A nanobody against a bacterial acylphosphatase

The surface this nanobody covers is built mainly from two neighbouring helices of a bacterial acylphosphatase, with the enzyme's amino-terminal stretch running along one edge. It mixes exposed hydrophobic side chains with small polar ones and charges of both signs.

The target sequence is: MNSSEKTYIKKYLSHGRVQGVGYRQFVHSTARKLALCGTVRNLPTGTVETLAYGPQSALNELLQALKKGPPAAEVSTVTITSDKQTTEKNWNDFTILY

The starting nanobody is: QVQLVESGGGLVQPGGSLRLSCVDSRSLVSRAVLNWYRQAPGKERELVAALFRDGGTLYADSVKGRFTISRDNAKNTVYLQMRDLKPEDTAVYYCNLFNSETHEDSPWGQGTQVTVSS

In silico complex, binder last:
Amino acid sequence: MNSSEKTYIKKYLSHGRVQGVGYRQFVHSTARKLALCGTVRNLPTGTVETLAYGPQSALNELLQALKKGPPAAEVSTVTITSDKQTTEKNWNDFTILY
Amino acid sequence: QVQLVESGGGLVQPGGSLRLSCVDSRSLVSRAVLNWYRQAPGKERELVAALFRDGGTLYADSVKGRFTISRDNAKNTVYLQMRDLKPEDTAVYYCNLFNSETHEDSPWGQGTQVTVSS
């Protein structure tokens, strides 16, 4: 997919009851439907890390989805810990890292 | 249950134009990510265009500059304006509404056939 908008790579951290509740699968499915590339993984801290590349509009949609999460999750906050404008694409797809 | 009805397809010569419409009877057009997909015989369905809630758009490389996605909230309608049509645009076209917060897609409709041939 090609966009006339500028593209970004963002790192999100999701806090709350977000592991063991289907959160990574929810993020994976959402990101693919938004045509975003990147990864999602559980961190040892109990948080979920999402790295996503794409246009700002798709990344904004992703943020709203991350704040909600799947029904079993209780998301307390989502922080953006890195936000860089770039045309450099490090991924061809969106994948779950284990 | 959301029902989407696509229309506006037809037979057109190369270089021609068509405007596809997709009517959403449940008035969800303003609250969703709006998509057009297409599927040619023997090929997988592919995303053609997306319109995000904030107004941003995304187009497949093969259609950029030729196709425009838009919406009319008052008519609960999504449009795909296609210009400079090529034989490789021949496919059944489908619209889709995706709510990113609920992770819910609209069901696929019948689609509308676009055939580009001299």

All structures here are computed, and each gain or loss in binding reflects how a structure prediction model rates that variant's interface, with nothing measured. Residues are numbered sequentially along each chain, without an antibody numbering scheme. Every round alters the parent sequence, meaning the best nanobody so far.

In the starting model, CDR2 lies against one helix, with Phe52 on the target's Ser57 and Ala58 and Arg53 in a salt bridge with its Glu61. CDR3 reaches the other helix, where Phe98, His103 and Asp105 between them meet the target's Phe26, Thr30, Lys33 and Leu34.

Round 1 makes three changes in CDR2, Phe52→Leu, Leu58→Tyr and Tyr59→Trp, and predicted affinity is much lower. Phe52 had rested on the target's Ser57 and Ala58, while the other two only grazed the amino-terminal edge. The variant cannot be placed reliably on the target. A smaller side chain at 52 could loosen the packing and larger rings could crowd the edge, but these effects cannot be separated.

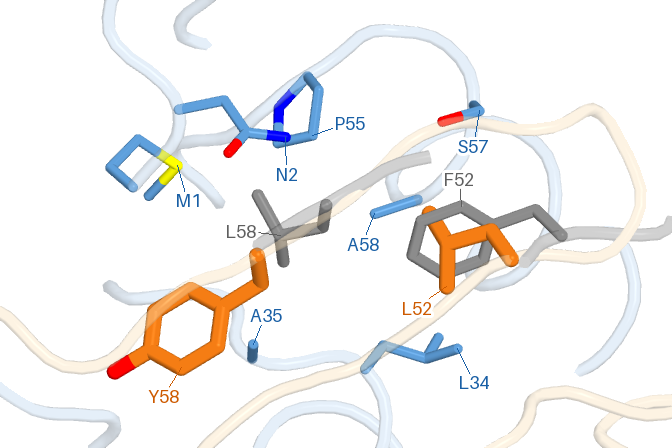
Phe52→Leu and Leu58→Tyr near the target's Leu34, Pro55, Ser57 and Ala58, with old side chains gray, new ones orange and target residues blue. Each close-up shows one of several predicted models, with close polar atoms joined by dashes; the discussion ignores those that don't recur across predictions.

Round 2 combines Ala32→Ser, Leu58→Asp and His103→Asn, one change in each CDR. Predicted affinity is again far lower, with no dependable binding arrangement. In the parent, Ala32 has no consistent contact, Leu58 brushes the target's Ser3, Ala35 and Pro55, and His103 lies on its Phe26 and Thr30. Putting a charge beside alanine and proline may be costly, though any of the three could be responsible.

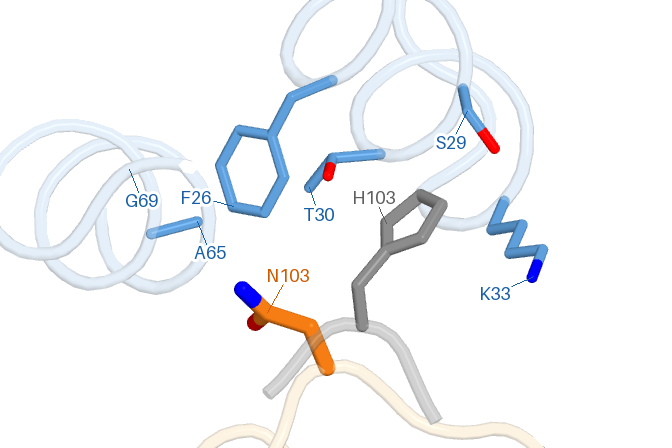
His103→Asn, overlaid on the parent's pose, near the target's Phe26, Ser29, Thr30 and Lys33.

With His103→Asp alone, in round 3, predicted affinity is much lower. The aspartate forms a salt bridge with the target's Lys33, but the histidine's packing on Phe26 and Thr30 is gone. The nanobody also shifts, and its Phe98 loses the target's Thr30. Since Asp105 already pairs with that lysine in the parent, a second carboxylate probably adds too little to pay for the lost packing.

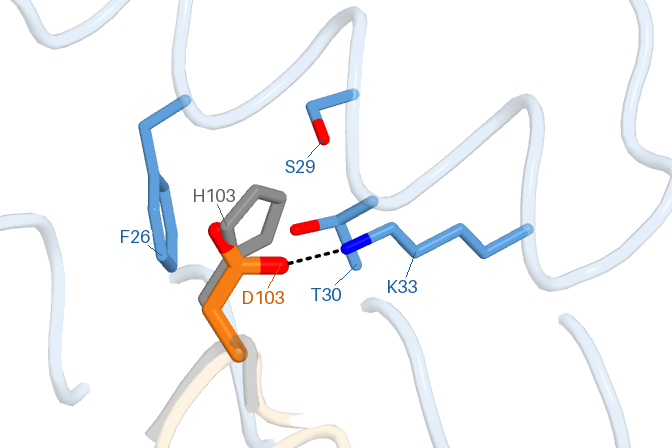
His103→Asp beside the target's Phe26, Ser29, Thr30 and Lys33.

Phe52→Ile, Arg53→Gly and Phe98→Met come together in round 4 and give a far lower predicted affinity. They remove the ring on the target's Ser57 and Ala58, the salt bridge to Glu61, and the ring on Thr30, Lys33 and Leu34. No convincing pose remains, plausibly because the hold on both helices weakens at once.

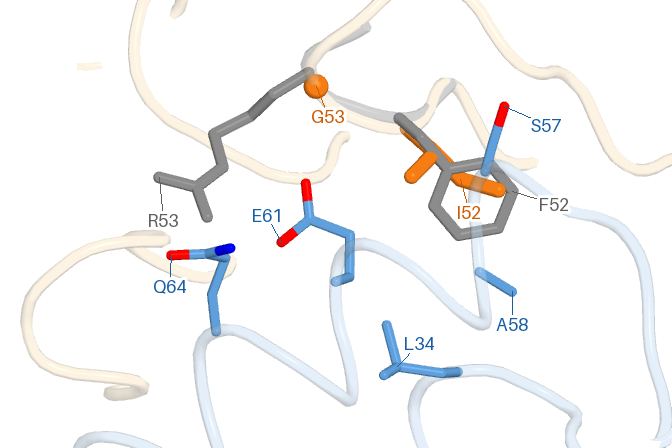
Phe52→Ile and Arg53→Gly, overlaid on the parent's pose, near the target's Leu34, Ser57, Ala58 and Glu61.

Round 5 tries Gly56→His, Ser100→His and Asp105→Tyr. The predicted affinity is much lower, and the placement is uncertain. Gly56 had only skimmed the target, but Ser100 hydrogen-bonded to the target's Glu61 and Asp105 paired with its Lys33. All three replacements are bulky rings, and tyrosine cannot supply the lost charge, so both crowding and missing polar contacts may contribute.

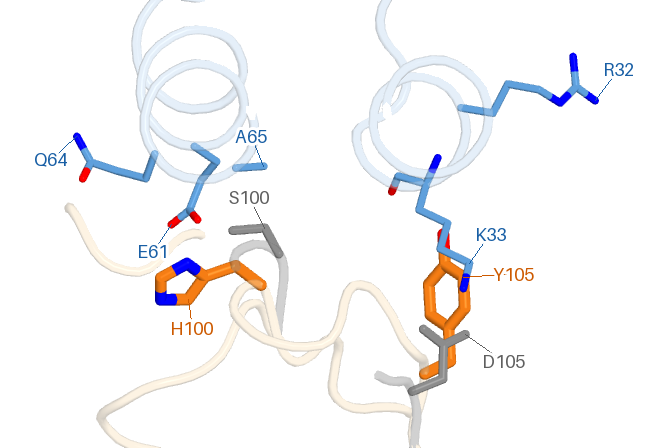
Asp105→Tyr and Ser100→His, overlaid on the parent's pose, near the target's Lys33, Glu61 and Gln64.

Round 6 makes the single change His103→Asn, and predicted affinity is higher. The asparagine gives up the target's Thr30 but still packs against Phe26 and adds hydrogen bonds to Ser29 and Lys33. Nearby, the nanobody's Ser100 settles against the target's Leu34. Asparagine is almost the same shape as aspartate, so the contrast with round 3 suggests that this spot prefers a neutral amide, able to donate as well as accept hydrogen bonds. It also points to the other two changes as the trouble in round 2. This variant becomes the parent sequence.

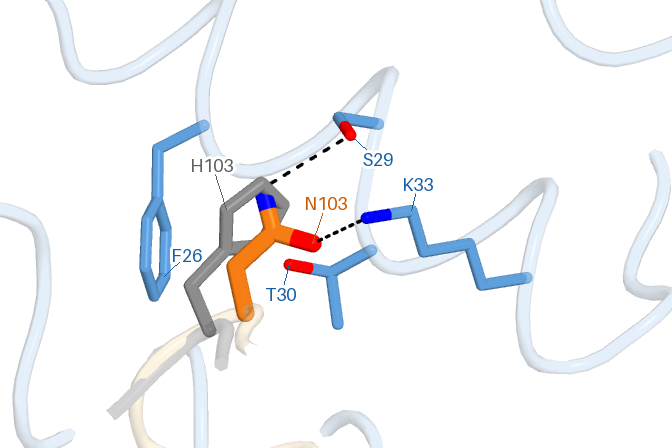
His103→Asn with the target's Phe26, Ser29, Thr30 and Lys33.

In round 7, Gly56→Lys, Phe98→Met and Ser100→Thr leave predicted affinity far below the new parent's. Phe98 had spanned the target's Thr30, Lys33 and Leu34, and Ser100 had sat between its Leu34 and Glu61. Methionine lacks the flat ring, threonine adds a methyl group, and lysine puts a long charged chain near the target's Ser57. With no trustworthy pose, it is unclear which matters.

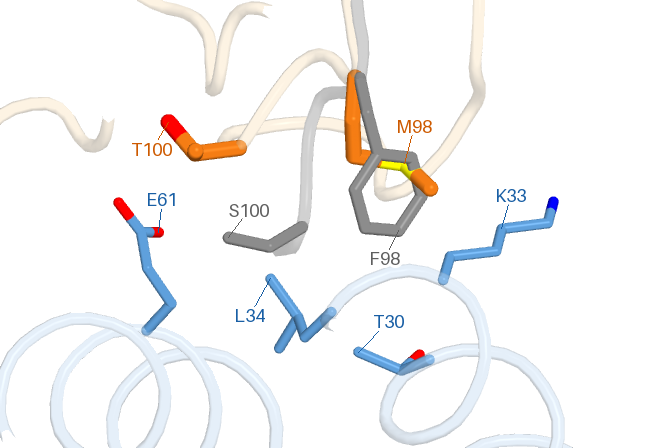
Phe98→Met and Ser100→Thr, overlaid on the parent's pose, near the target's Thr30, Lys33, Leu34 and Glu61.

Leu58→Phe is the only change in round 8, and it yields a lower predicted affinity. The leucine lightly touched the target's Asn2, Ser3, Ala35 and Pro55. The ring packs properly on Ala35, but over in CDR3, Ser100 loses its contact with the target's Leu34. Extra bulk at this edge may disturb the seating of the rest of the nanobody.

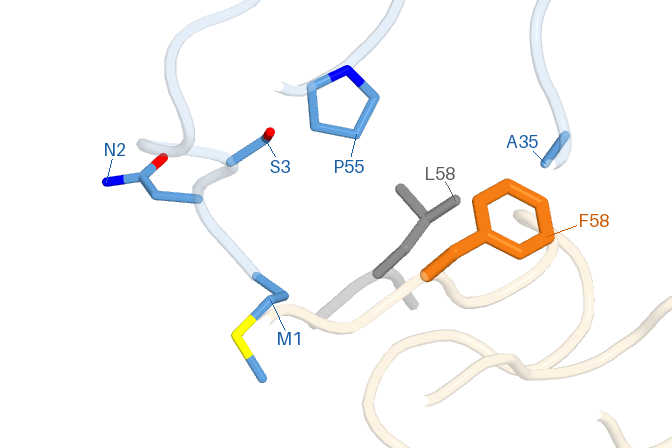
Leu58→Phe among the target's Asn2, Ser3, Ala35 and Pro55.

Round 9 tests Arg53→Leu, for which predicted affinity is much lower. The arginine had held the target's Glu61 through a salt bridge, packing and a backbone hydrogen bond. Leucine keeps the backbone and some hydrophobic bulk, yet the complex no longer has a well-defined pose. The likely reason is that the glutamate needs a positively charged partner.

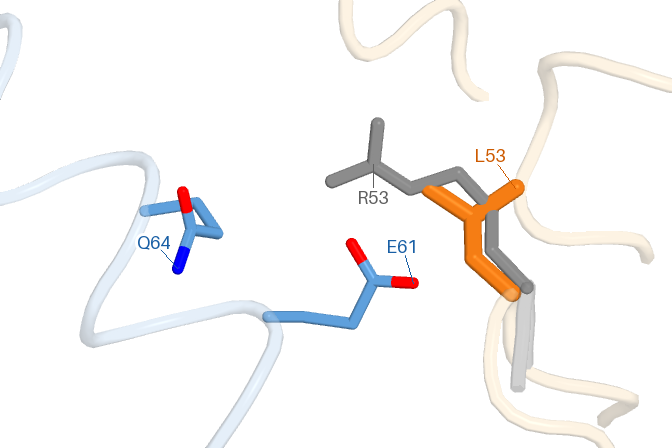
Arg53→Leu, overlaid on the parent's pose, near the target's Glu61 and Gln64.

Phe52→Ala, in round 10, also brings a far lower predicted affinity. In this parent the ring touches the target's Leu34, Ser57, Ala58 and Glu61, bridging the two helices, whereas alanine hardly reaches Leu34 and Ala35. The nanobody slides, bringing its Val33, Asn35 and Leu47 onto the target's Leu34, Lys33 and Arg32 respectively. Both Val33 and Arg53 lose their packing on the target's Glu61. The ring therefore seems to fix the nanobody's position as well as bury surface.

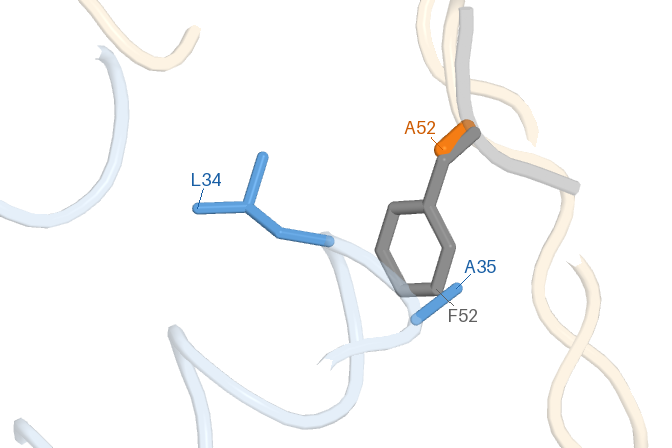
Phe52→Ala near the target's Leu34 and Ala35, with the parent overlaid on the new pose.

Round 11 introduces Arg53→Val, Asp54→Ile and Asn103→Leu, and predicted affinity is much lower. Val53 still touches the target's Glu61, without the salt bridge. Ile54 keeps the packing on Ser57 but loses the aspartate's hydrogen bonds to Ser57 and Asn60. Leu103 trades hydrogen bonds to the target's Ser29 and Lys33 for packing on Ala65 and Lys68, while staying on Phe26. The nanobody's Thr57 gains hydrogen bonds to the target's Ser4, but Phe52 and Ser100 each lose a contact. The new interactions apparently cannot make up for the losses, and round 9 makes the missing arginine a strong suspect.

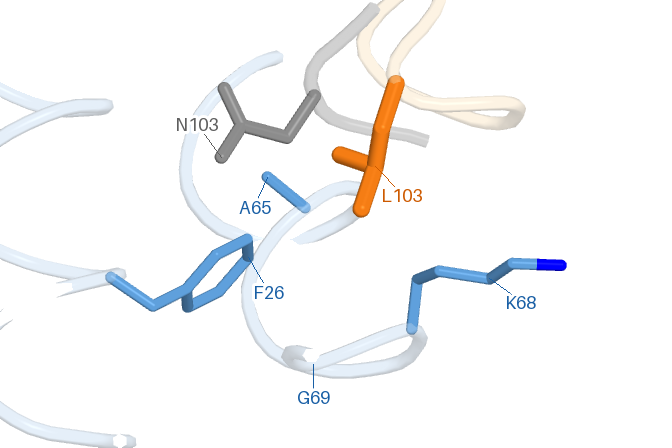
Asn103→Leu near the target's Phe26, Ala65 and Lys68, with the parent overlaid on the new pose.

For Phe52→Trp, the sole change in round 12, predicted affinity is far lower. Tryptophan is still aromatic, but no credible pose is found for it where phenylalanine sat among the target's Leu34, Ser57, Ala58 and Glu61. Taken with the alanine result, this suggests a site that needs filling but has little room to spare.

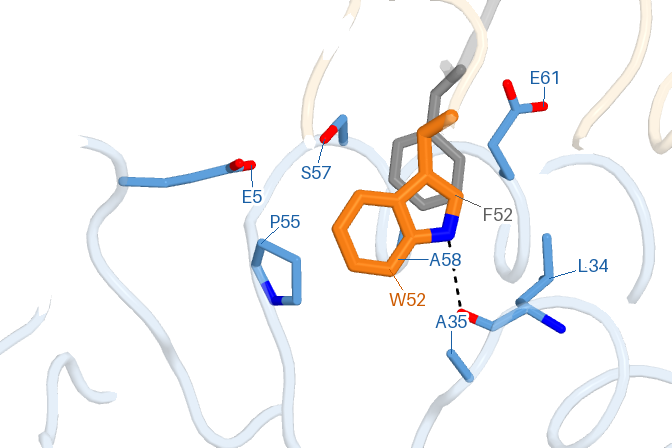
Phe52→Trp among the target's Leu34, Ser57, Ala58 and Glu61.

Round 13 brings together Tyr59→Phe, Phe98→Gln and Asn103→Gln. Predicted affinity is much lower, and the model cannot settle on a placement. Tyr59 was only marginally in touch with the target's Met1 and Asn2, so the CDR3 changes look more suspect. One puts a polar group where a ring covered the target's Thr30, Lys33 and Leu34, and the other lengthens the amide that bonded to Ser29 and Lys33.

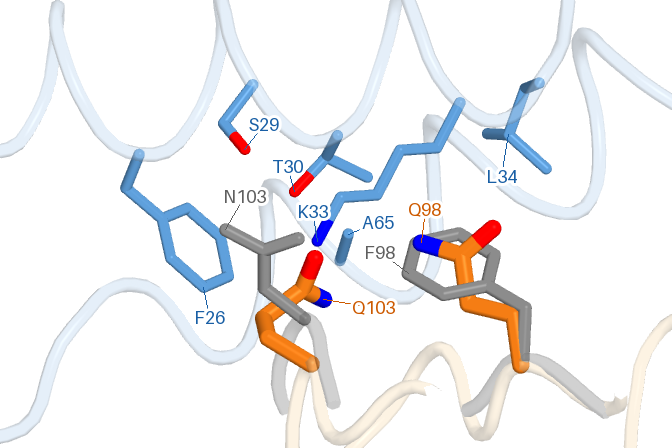
Asn103→Gln and Phe98→Gln, overlaid on the parent's pose, near the target's Phe26, Ser29, Thr30, Lys33 and Leu34.

Gly56→Ala, Leu58→Tyr and Asp105→Arg, in round 14, give a far lower predicted affinity. The first two add bulk where CDR2 lightly meets the target, and the third replaces the salt bridge to the target's Lys33 with a like charge. Repulsion is a reasonable guess, but the variant has no reliable pose, and round 8 gives grounds to suspect a ring at 58 too.

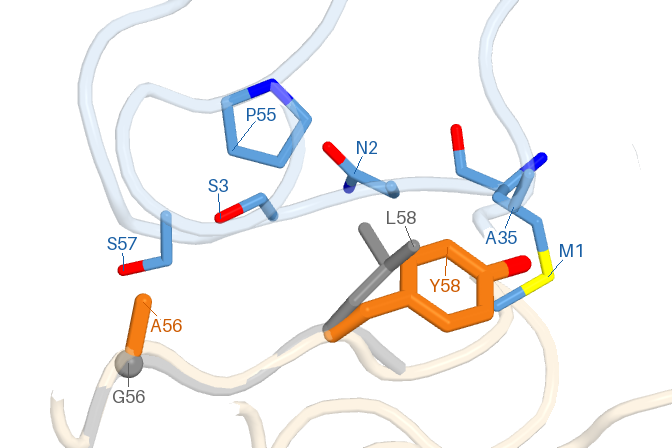
Leu58→Tyr and Gly56→Ala, overlaid on the parent's pose, near the target's Ser3, Ala35, Pro55 and Ser57.

Round 15 makes Gly56→Asp, Leu58→Pro and Thr102→Ser, and predicted affinity is much lower, with no clear docking position. All three original residues made only glancing contacts, Thr102 with the target's Phe26, so lost contacts explain little. Replacing a flexible glycine and adding a proline could instead distort the CDR2 backbone.

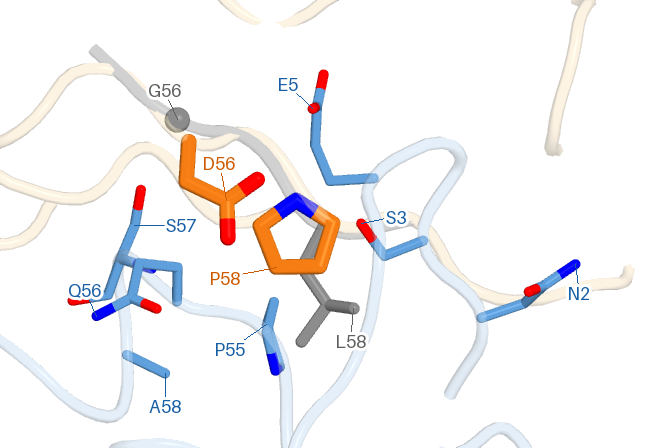
Leu58→Pro and Gly56→Asp, overlaid on the parent's pose, near the target's Ser3, Glu5, Pro55 and Ser57.

In round 16 the changes are Asp54→Met, Tyr59→Leu and Glu101→Gln, and predicted affinity is higher. Met54 packs on the target's Ser57 and Asn60, where the aspartate had made hydrogen bonds. Leu59 forms a main-chain hydrogen bond with the target's Asn2, which the tyrosine only brushed, and Gln101 packs on Gln64 just as the glutamate did. Between the two CDR2 changes, the backbone of Gly56 now bonds to the target's Ser57, and the nanobody's Thr57 bonds to the target's Ser4.

CDR2 seems to lie more closely along the amino-terminal stretch, and shedding two negative charges may help near the target's Glu61, although no single change can be credited. Thr57 made similar bonds in round 11, so they are evidently not enough by themselves. All three changes pass into the parent sequence.

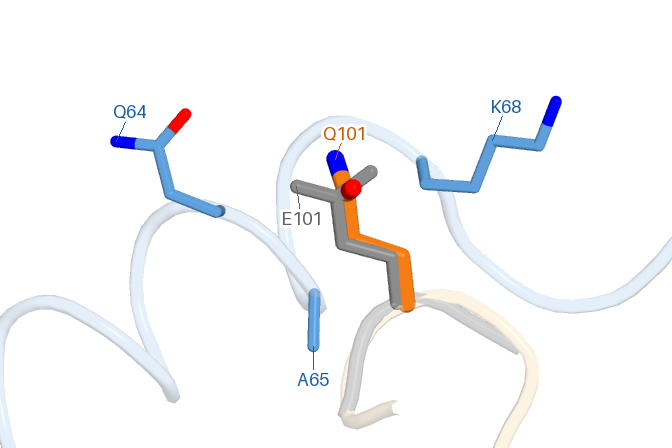
Glu101→Gln beside the target's Gln64, Ala65 and Lys68.

Round 17 applies Met54→Asp, Leu59→Tyr and Asp105→Ser, with a much lower predicted affinity and no dependable pose. The first two restore residues that earlier parents carried while still docking, at the likely cost of the methionine's packing and the main-chain bond to the target's Asn2. That casts suspicion on Ser105, which cannot form the salt bridge to the target's Lys33, though it is not tested alone.

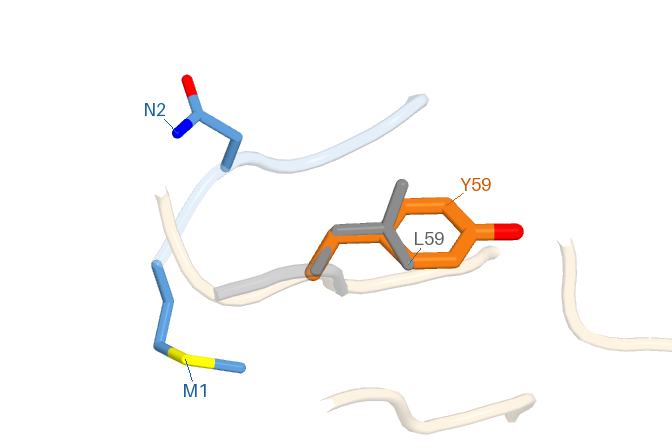
Leu59→Tyr, overlaid on the parent's pose, near the target's Met1 and Asn2.

Round 18 combines Phe52→Leu, Leu58→Asp and Ser100→Gly. Predicted affinity is far lower, and the nanobody has no well-supported position. In this parent, Leu58 packs on the target's Met1, Ser3 and Pro55, a largely nonpolar setting that should suit a carboxylate poorly. The variant also loses the ring between the helices and the hydroxyl that bonded to the target's Glu61, so the blame cannot be divided.

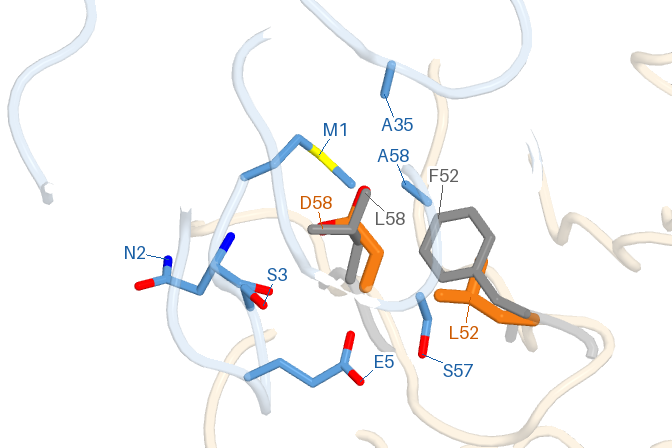
Leu58→Asp and Phe52→Leu, overlaid on the parent's pose, near the target's Met1, Ser3, Ser57 and Ala58.

The best design is the one from round 16, carrying Asp54→Met, Tyr59→Leu, Glu101→Gln and His103→Asn. Its predicted affinity is higher than the starting nanobody's, and its interface is modelled with confidence.

Its sequence is: QVQLVESGGGLVQPGGSLRLSCVDSRSLVSRAVLNWYRQAPGKERELVAALFRMGGTLLADSVKGRFTISRDNAKNTVYLQMRDLKPEDTAVYYCNLFNSQTNEDSPWGQGTQVTVSS

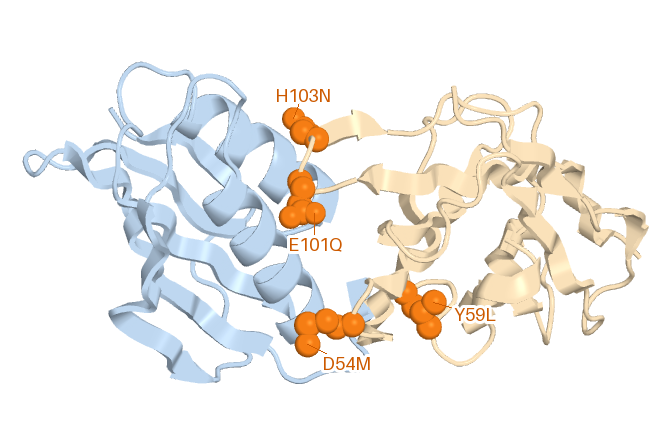
The final complex, with the target pale blue, the nanobody pale orange and the side chains that differ from the start as orange spheres.

For this target, the predictions favor a nanobody that holds both helices. The firmest evidence, from single changes, is for phenylalanine at 52 against the target's Leu34, Ser57 and Ala58, arginine at 53 against its Glu61, and a small neutral amide at 103 beside its Phe26, Ser29 and Lys33. Phe98 on the target's Thr30, Lys33 and Leu34, Ser100 bonded to Glu61 and Asp105 paired with Lys33 also look worth keeping, though they were only ever changed in combination.

At the amino-terminal edge, the models favor keeping Gly56 and Leu58, with Thr57 and Leu59 making main-chain bonds to the target's Ser4 and Asn2. Met54, Leu59 and Gln101 are supported as a set. They argue against a much smaller or larger side chain at 52, loss of the positive charge at 53, a ring at 58 and a carboxylate at 103. A new salt bridge or hydrophobic contact is not predicted to help here when it displaces the contacts that already seat the nanobody.